Target: ferrous iron transport protein A, from Actinomycetes.

Target sequence: MRPGDFARGAVMRLRRVTGDRRHRRRLAELGFVPGASLSVLGRGMHGGLVLALGDGRVAVDALTAATLVVEPADE

Starting antibody Fv, numbered sequentially along each chain: VH: QVQLVQSGAEVKKPGASVKVSCKASGYTFTSYMYNWVRQAPGQGLEWMGWILPAGGLTNYAQKVQGRVTMTADTSTSTAYMDLRSLRSDDTAVYYCARLSNSGSYEAMDVWGQGTTVTVSS VL: DIVMTQTPLSLSVTPGQPASISCKSSFSFLEFGGTELLYWYLQKPGQPPQLLIYKVSNRASGVPDRFSGSGSGTDFTLKISRVEAEDVGIYYCMQLNQDPYTFGQGTKVEIK

Co-folded model of the target and the binder:
């Protein structure tokens, strides 16, 4: 599943980031690490998203969002 | 049953503040985003902002930015909207609404009963 | 901001006759890539808004099948195949595509 598949406010857990090593390292520096909790806060043009990551928010474009493999966080 | 119950009607003078509560029951409070929507007498609906209790994140409509604070108390399953520096054009019914997030269903489907706030000198 | 414009603003209908309400947006919802987030609400007198249609065409739980939604892009329509007395109220379209979330001006539906 990808973050765009989730309704706003639904909590998801990051499984992994796909893509090359430079991309994965860059996203990990922002806090996109396995086990991180995410939520969709807003949608932008062309499939972009604003994500809750920890206690902050991060804007990602559609291509970056597609590299975030996520799963539902059960309650 | 799934419901949102809001605090009672308020009468305020210009310059005062009001804090409206919205208590959730029948479901897990922290799994949802909460929107505040108001309606002036004889007027349409106006979105004021949202809060995500799981993280305390908020987003406010520009018209009320700087005068509004939305908070949540997870121990009591209650969302709050605090509107400061009240003006007569803040007279409205204030609603809270849950944004449902099950599967592909994404909608403001559960609304509180509304809280009438009257601002008059 | 995405402006939602409803027509007509008022509608007087003979019981059992159809009604149609138009909602036009200032920006095409197709530009967001994915599901178009257009909603219809009914506010009956003295009540909070209640959800009728979510995501353009899906009826909410408990909503009679005489209500249907359609449209795409900038043009959306709510139809009531046979208006009943309980359908009286103000109908609003609303979008969740982009903050701020915005409503149409409302369409008051009355029985004549």
């Amino acid at each position: 599943m990808r973050p765009g598949d989730f309704a706003r406010g639904a909590v998801m857990r990051l499984r992994r980031v796909t893509g090359d090593r430079r991309h994965r390292r860059r996203l990990a520096e922002l806090g996109f690490v396995p086990g991180a909790s995410l939520s969709v806060l807003g949608r932008g043009m062309h499939g972009g998203l604003v994500l809750a990551l920890g206690d902050g928010r991060v804007a990602v474009d559609a291509l970056t969002a597609a590299t975030l493999v996520v799963e539902p966080a059960d309650e | 049953q799934v419901q949102l119950v809001q605090s009672g009607a308020e009468v305020k003078k210009p310059g005062a503040s009001v804090k409206v509560s919205c208590k959730a029951s029948g479901y897990t409070f922290t799994s949802y985003m909460y929107n505040w929507v108001r309606q002036a007498p004889g007027q349409g609906l106006e979105w004021m902002g949202w809060i995500l209790p799981a993280g305390g994140l908020t987003n406010y409509a520009q018209k009320v930015q700087g005068r509004v604070t939305m908070t949540a108390d997870t121990s009591t399953s209650t969302a709050y909207m605090d509107l400061r520096s009240l003006r007569s054009d803040d007279t409205a019914v204030y609603y809270c609404a849950r944004l449902s997030n099950s599967g592909s269903y994404e909608a403001m489907d559960v609304w509180g009963q509304g809280t009438t706030v009257t601002v008059s000198s | 901001d995405i402006v939602m414009t409803q027509t007509p603003l008022s509608l007087s209908v003979t019981p059992g006759q159809p009604a149609s309400i138009s909602c036009k947006s200032s920006f095409s919802f197709l530009e967001f890539g994915g599901t178009e987030l257009l909603y219809w609400y009914l506010q009956k007198p003295g009540q909070p808004p209640q959800l009728l249609i979510y995501k353009v065409s899906n009826r909410a739980s408990g909503v009679p099948d005489r209500f249907s939604g359609s449209g795409s892009g900038t043009d959306f329509t709510l139809k009531i195949s046979r208006v009943e007395a309980e359908d009286v109220g103000i109908y609003y379209c609303m979008q969740l595509n982009q903050d701020p979330y915005t409503f149409g001006q409302g369409t008051k539906v009355e029985i004549k």

All structures and binding outcomes described here are computed, not measured.

## Round 1

Heavy Leu99 rests against target Arg8, and heavy Asn101 against target Ala7 and Ala10. What happens with tryptophan in place of each?

Result: The variant underperforms the starting design in silico and is dropped. No reliable binding pose emerges; two large rings may crowd this target loop.

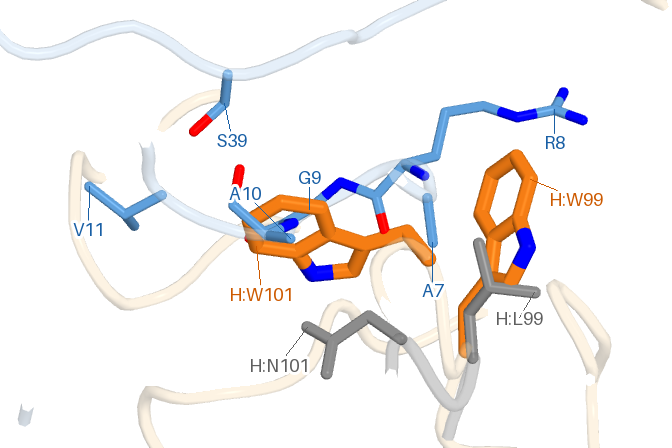
Tryptophans at heavy 99 and 101, overlaid on the earlier pose near target Ala7, Arg8 and Ala10, with old side chains gray, new ones orange and target residues blue. These views use one predicted model apiece and draw its polar contacts as dashes; the text follows the consensus of the predictions, so the two can differ.

## Round 2

Heavy Thr28 makes no lasting contact, light Leu37 grazes target Arg8 and Arg43, and the light Leu96 backbone hydrogen-bonds to target Arg8. What about serine in place of Thr28, aspartate in place of Leu37 and proline in place of Leu96?

Result: This set underperforms in silico, so the starting design remains the current lead. The pose is too uncertain to explain why.

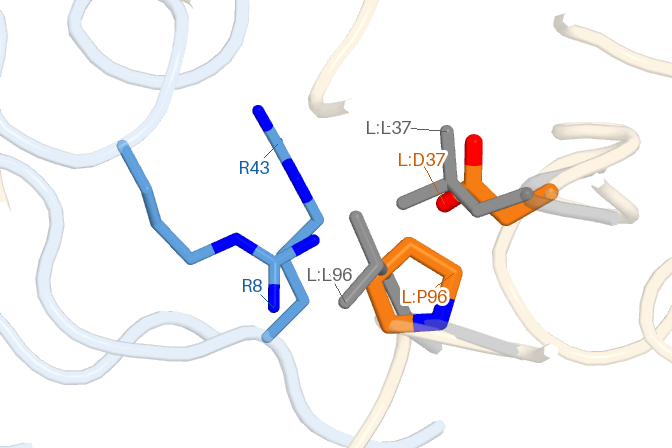
Light Pro96 and Asp37, overlaid on the earlier pose beside target Arg8 and Arg43.

## Round 3

Heavy Ala54 has no steady partner, heavy Leu57 lies against target Leu41 and Ala52, and light Asn97 brushes target Arg43. How do arginine in place of Ala54 and glutamine in place of both Leu57 and Asn97 fare?

Result: The variant outperforms by a wide margin in silico and becomes the current lead. Heavy Arg54 meets target Val11, while heavy Gln57 keeps target Leu41 and hydrogen-bonds to the backbone of target Gly54 and Gly56. Light Gln97 stays peripheral. Heavy Leu52 also reaches target Leu41, and heavy Asn101 bonds to the target Arg8 backbone. The added hydrogen bonds plausibly help, though no mutation is tested alone.

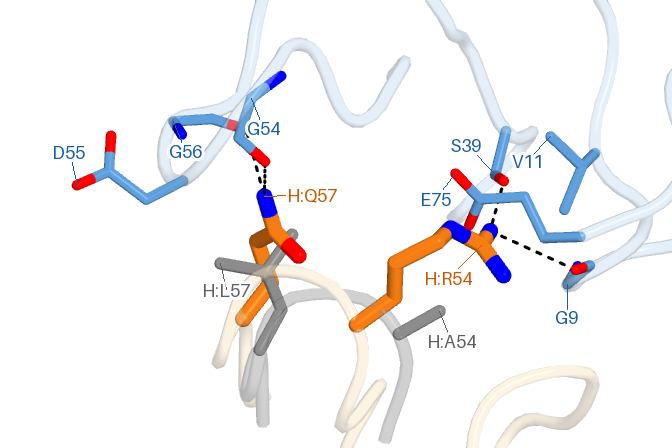
Heavy Gln57 and Arg54 with target Val11, Gly54 and Gly56.

## Round 4

Heavy Asn101 bonds to the target Arg8 backbone and touches target Ala10, heavy Gly103 skims target Ala7, and light Tyr101 hydrogen-bonds to target Arg8. What comes of glutamine in place of Asn101, methionine in place of Gly103 and tryptophan in place of Tyr101?

Result: In silico, the trio underperforms the current lead. Heavy Met103 reaches target Asp5 and Phe6, but both hydrogen bonds disappear, and the extra packing apparently cannot compensate.

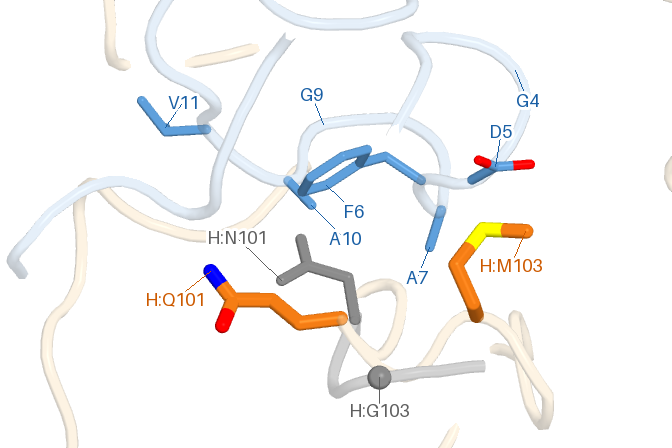
Heavy Gln101 and Met103 with target Asp5, Phe6 and Ala10.

## Round 5

Heavy Gln57 touches target Leu41 and bonds to target Gly54 and Gly56, while light Phe27 leans on target Met45. What follows from tyrosine in place of Gln57 and glutamine in place of Phe27?

Result: The pair outperforms in silico and is carried forward. Heavy Tyr57 keeps both backbone bonds and spreads over target Leu41, Ala52, Asp55, Gly56 and Arg57. Light Gln27 only grazes target Met45, which light Glu31 now contacts. The ring's broader coverage may explain the gain.

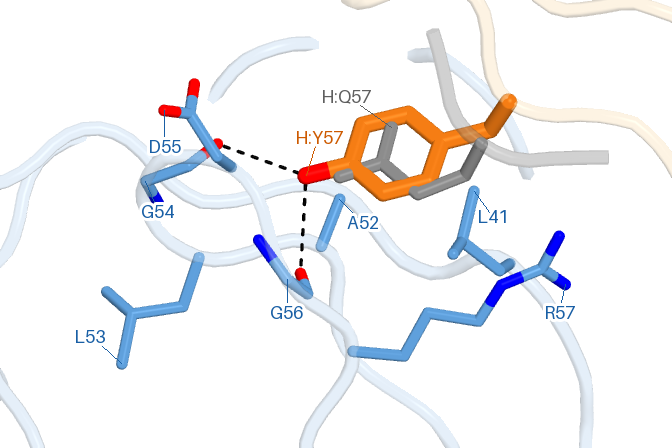
Heavy Tyr57 with target Leu41 and Ala52 through Arg57.

## Round 6

Heavy Met33 lies against target Arg8, to which the light Leu96 backbone bonds. How does the design respond to alanine in place of Met33 and methionine in place of Leu96?

Result: It underperforms heavily in silico, with no dependable pose. Alanine may leave a gap beside target Arg8, although this round cannot separate the mutations.

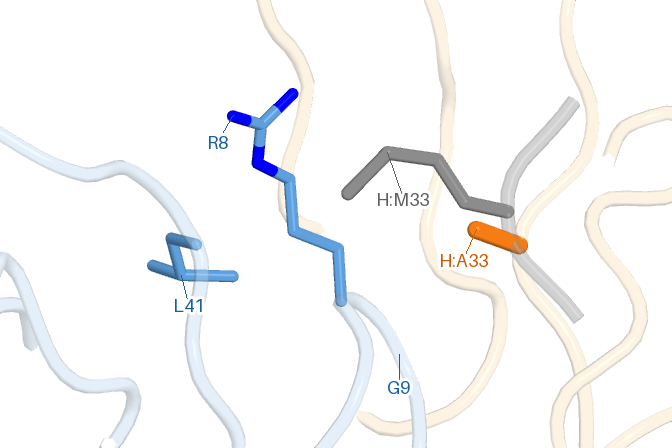
Alanine at heavy 33 with target Arg8, Gly9 and Leu41.

## Round 7

Heavy Leu52 covers target Gly9, and light Leu96 holds target Arg8 through a backbone bond. What about glutamine in place of Leu52 and glutamate in place of Leu96?

Result: The variant roughly matches the current lead in silico and is not kept. Heavy Gln52 hydrogen-bonds to target Ser39, and light Glu96 forms a salt bridge with target Arg8. The cost of stripping water from these polar groups may cancel their benefit.

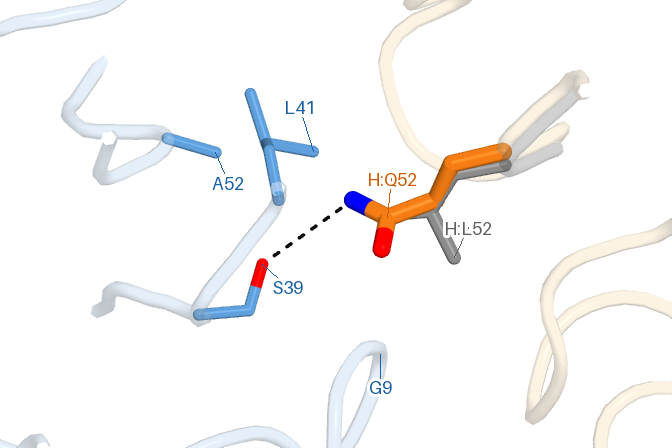
Heavy Gln52 with target Gly9, Ser39 and Leu41.

## Round 8

Heavy Tyr57 covers target Leu41 and bonds to target Gly54 and Gly56, while heavy Leu99 flanks target Arg8. What happens with proline in place of Tyr57 and tryptophan in place of Leu99?

Result: The combination underperforms sharply in silico and cannot be placed reliably. Proline offers no side-chain hydrogen bonds and may distort its loop; tryptophan may crowd target Arg8, as suspected in round 1.

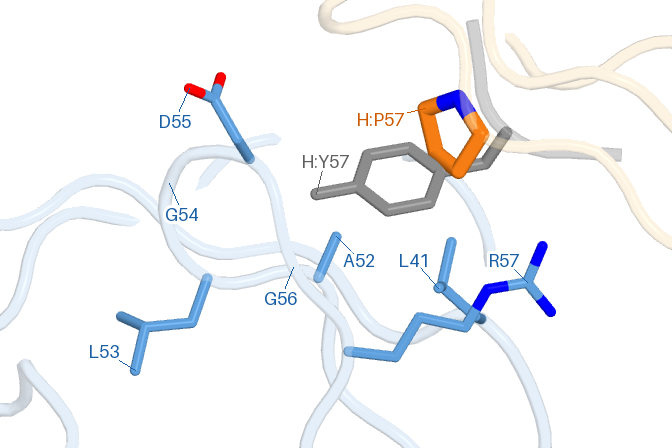
Proline at heavy 57 with target Leu41, Gly54 and Gly56.

## Round 9

Light Leu37 grazes target Arg8 and Arg43, and light Tyr101 hydrogen-bonds to that Arg8. How do valine in place of Leu37 and aspartate in place of Tyr101 fare?

Result: Together they underperform by a large margin in silico. Light Asp101 and Asp99 form salt bridges with target Arg8, but its hydrogen bonds to heavy Asn101 and light Leu96 vanish. Geometry around this arginine seems to matter more than added charge.

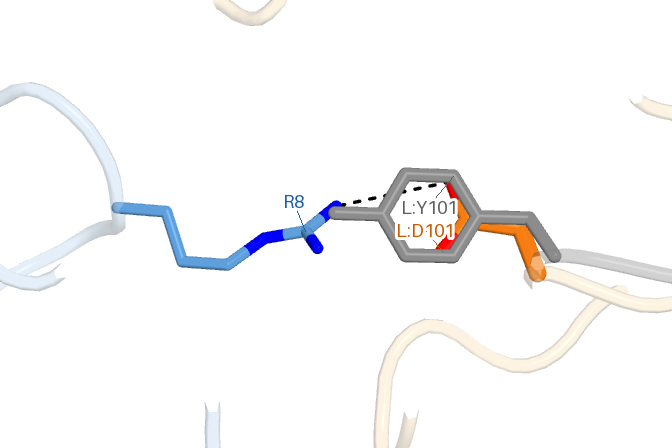
Light Asp101 with target Arg8.

## Round 10

Heavy Gly103 has no steady contact, while heavy Glu106 touches target Ala7 and holds target Arg8 by a salt bridge and a bond to its backbone. What comes of tyrosine in place of Gly103 and phenylalanine in place of Glu106?

Result: In silico, this variant greatly underperforms, and its pose is unresolved. Phenylalanine can make neither of glutamate's polar interactions, a likely cost, though the tyrosine's bulk may contribute.

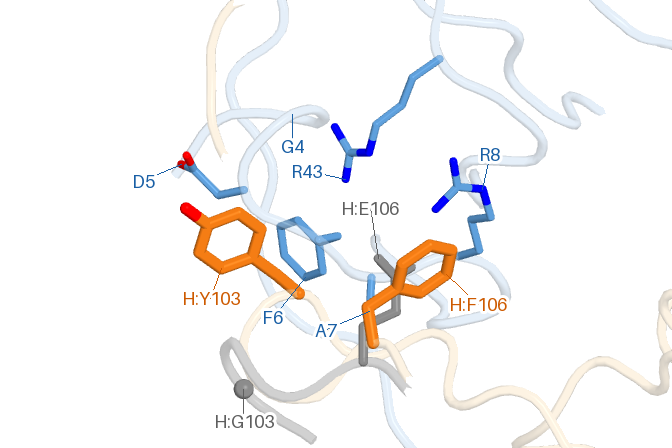
Heavy Tyr103 and Phe106, overlaid on the earlier pose near target Ala7, Arg8 and Arg43.

## Round 11

Heavy Ser31 brushes target Gly9 and Glu75, and heavy Tyr57 bonds to target Gly54 and Gly56. What about aspartate in place of Ser31 and asparagine in place of Tyr57?

Result: The pair underperforms severely in silico. Heavy Asp31 sits near the similarly negative target Glu75. Heavy Asn57 bonds to target Arg57 but misses both glycines. Repulsion and shorter reach could each be responsible.

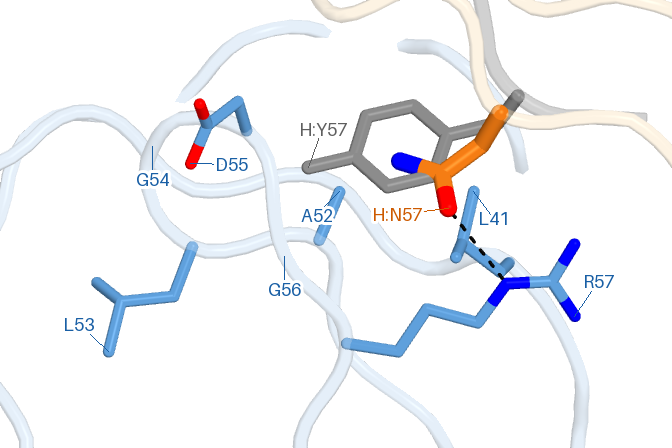
Heavy Asn57 with target Leu41, Gly54, Gly56 and Arg57.

## Round 12

Heavy Tyr57 bonds to target Gly54 and Gly56, heavy Leu99 flanks target Arg8, and heavy Asn101 bonds to that arginine's backbone. What follows from arginine in place of Tyr57, isoleucine in place of Leu99 and proline in place of Asn101?

Result: The set strongly underperforms in silico, yielding no trustworthy pose. Proline cannot donate a hydrogen bond, and the new arginine may be repelled by target Arg57.

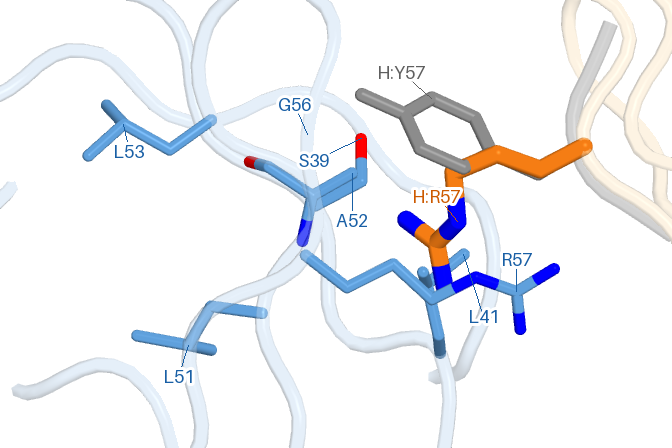
Arginine at heavy 57, overlaid on the earlier pose near target Leu41, Gly56 and Arg57.

## Round 13

Heavy Asn101 and light Tyr101 hydrogen-bond to target Arg8. Light Phe32 rests on target Gly44 and Met45 and shares a backbone bond with target Gly47. How do serine in place of Asn101, tryptophan in place of Tyr101 and alanine in place of Phe32 fare?

Result: By a wide margin, they underperform in silico. Both bonds to target Arg8 go, light Ala32 makes only glancing contact, and light Glu31 releases target Met45 and His46. Two patches probably loosen at once.

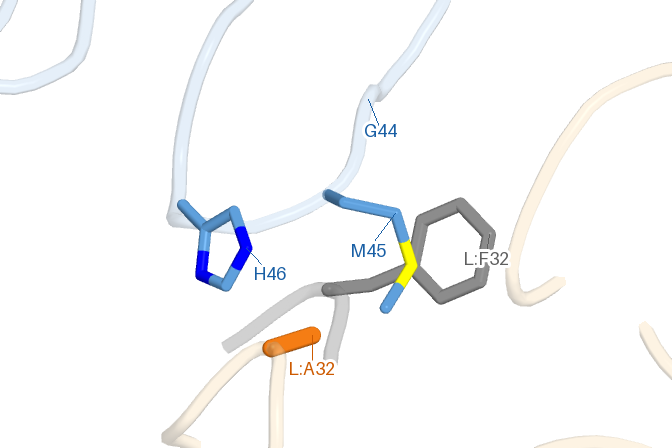
Light Ala32 with target Gly44, Met45 and His46.

## Round 14

Heavy Ser31 skims target Gly9 and Glu75, heavy Asn101 bonds to the target Arg8 backbone, and light Gln97 grazes target Arg8 and Arg43. What happens with asparagine in place of Ser31, methionine in place of Asn101 and tyrosine in place of Gln97?

Result: The variant underperforms steeply in silico. Heavy Met101 touches target Arg8 and Gly9 without the hydrogen bond, and light Tyr97 engages both target arginines. Heavy Glu106 switches its salt bridge from target Arg8 to Arg43, and light Glu31 loses target Met45 and His46. These disruptions seem to outweigh the new contacts.

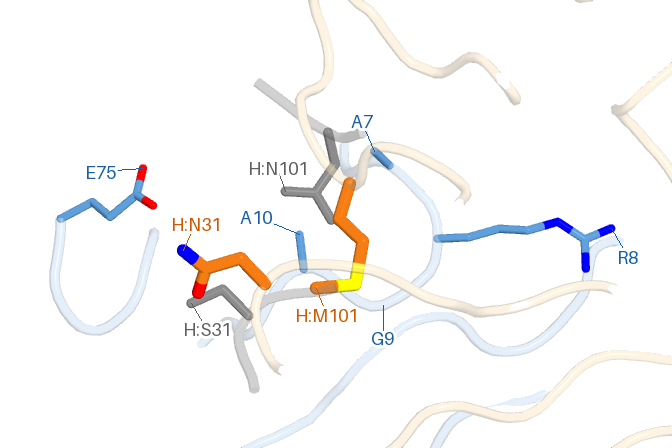
Heavy Met101 and Asn31 with target Arg8, Gly9 and Glu75.

## Round 15

Heavy Tyr57 covers target Leu41 and the loop around target Gly56, the heavy Thr58 backbone bonds to target Arg57, and light Leu37 brushes target Arg8 and Arg43. What about glycine in place of Tyr57, tyrosine in place of Thr58 and arginine in place of Leu37?

Result: This design greatly underperforms in silico and finds no convincing pose. Losing the ring at heavy 57 and adding positive charge beside two target arginines may both hurt.

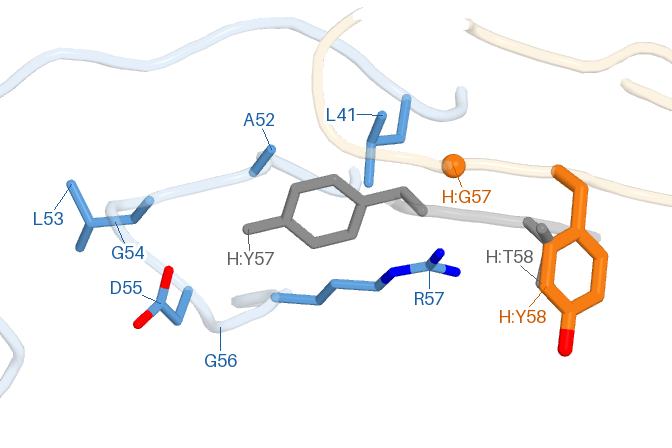
Heavy Gly57 and Tyr58 with target Leu41, Gly56 and Arg57.

## Round 16

Heavy Leu52 touches target Gly9, heavy Tyr57 covers target Leu41 and bonds to target Gly54 and Gly56, and the light Leu96 backbone bonds to target Arg8. What comes of phenylalanine in place of Leu52, glutamine in place of Tyr57 and methionine in place of Leu96?

Result: The trio outperforms in silico and becomes the current lead. Heavy Phe52 spans target Gly9, Ser39, Leu41 and Ala52, while heavy Gln57 preserves both glycine bonds. Light Met96 retains its bond to target Arg8, though light Tyr101 loses its own. The new ring plausibly makes up for the removed one. Methionine's acceptance here also points to heavy Ala33 as the problem in round 6.

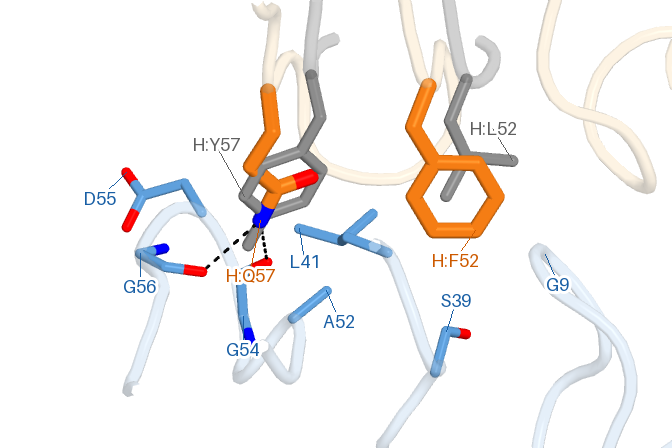
Heavy Phe52 and Gln57 with target Gly9, Ser39, Leu41, Gly54 and Gly56.

## Round 17

Heavy Gly55 skims target Gly54 and Asp55, heavy Asn101 bonds to the target Arg8 backbone, and light Tyr101 now only grazes that arginine. How do methionine in place of Gly55, aspartate in place of Asn101 and asparagine in place of Tyr101 fare?

Result: In silico, they underperform heavily. Heavy Met55 reaches target Ser37, Leu38 and Ala52, but heavy Phe52 loses target Ala52, heavy Gln57 loses its bond to target Gly54, and heavy Asp101 lacks the bond to target Arg8. Methionine may gain its contacts at its neighbours' expense.

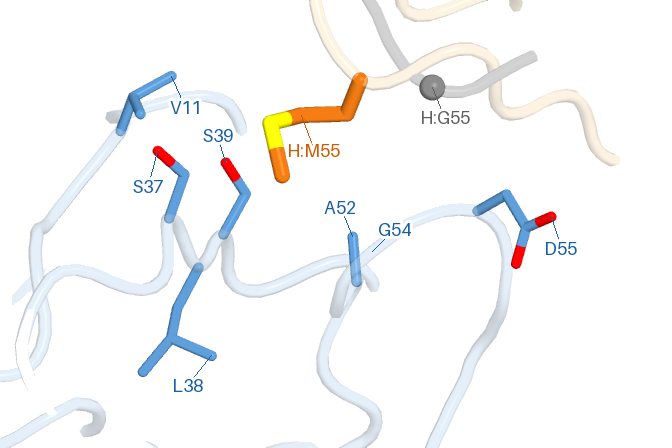
Heavy Met55 with target Ser37, Leu38 and Ala52.

## What the predictions favor

The best design overall comes from round 16 and is predicted to far outperform the start. It carries heavy Phe52, Arg54 and Gln57, and light Gln27, Met96 and Gln97.

Final sequence: VH: QVQLVQSGAEVKKPGASVKVSCKASGYTFTSYMYNWVRQAPGQGLEWMGWIFPRGGQTNYAQKVQGRVTMTADTSTSTAYMDLRSLRSDDTAVYYCARLSNSGSYEAMDVWGQGTTVTVSS VL: DIVMTQTPLSLSVTPGQPASISCKSSQSFLEFGGTELLYWYLQKPGQPPQLLIYKVSNRASGVPDRFSGSGSGTDFTLKISRVEAEDVGIYYCMQMQQDPYTFGQGTKVEIK

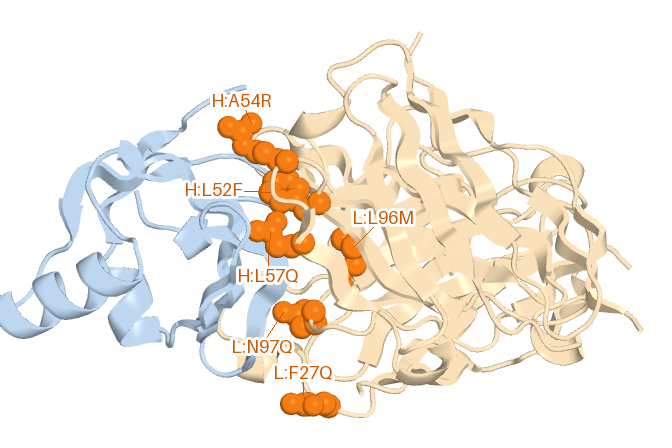
The final complex, with the target pale blue, the binder pale orange and side chains that differ from the start as orange spheres.

Around target Arg8, the predictions favor medium-sized hydrophobic side chains at heavy 33 and 99, asparagine at heavy 101 for a bond to the target backbone, and glutamate at heavy 106 for a salt bridge. Light 96 contributes through its backbone and accepts several side chains.

Near target Leu41, they favor heavy Trp50 accompanied by an aromatic ring at heavy 52 or 57. Heavy 57 does best as glutamine or tyrosine, both of which reach the backbone of target Gly54 and Gly56. At the edges, heavy Arg54 covers target Val11, and light Glu31 and Phe32 hold target Gly44 through Gly47.

Because mutations come in groups, these preferences are inferences. The predictions argue against tryptophan at heavy 99, proline at contact positions, shrinking heavy 33, heavy 57 or light 32, pairing like charges, and trading the hydrogen bonds around target Arg8 for extra charge.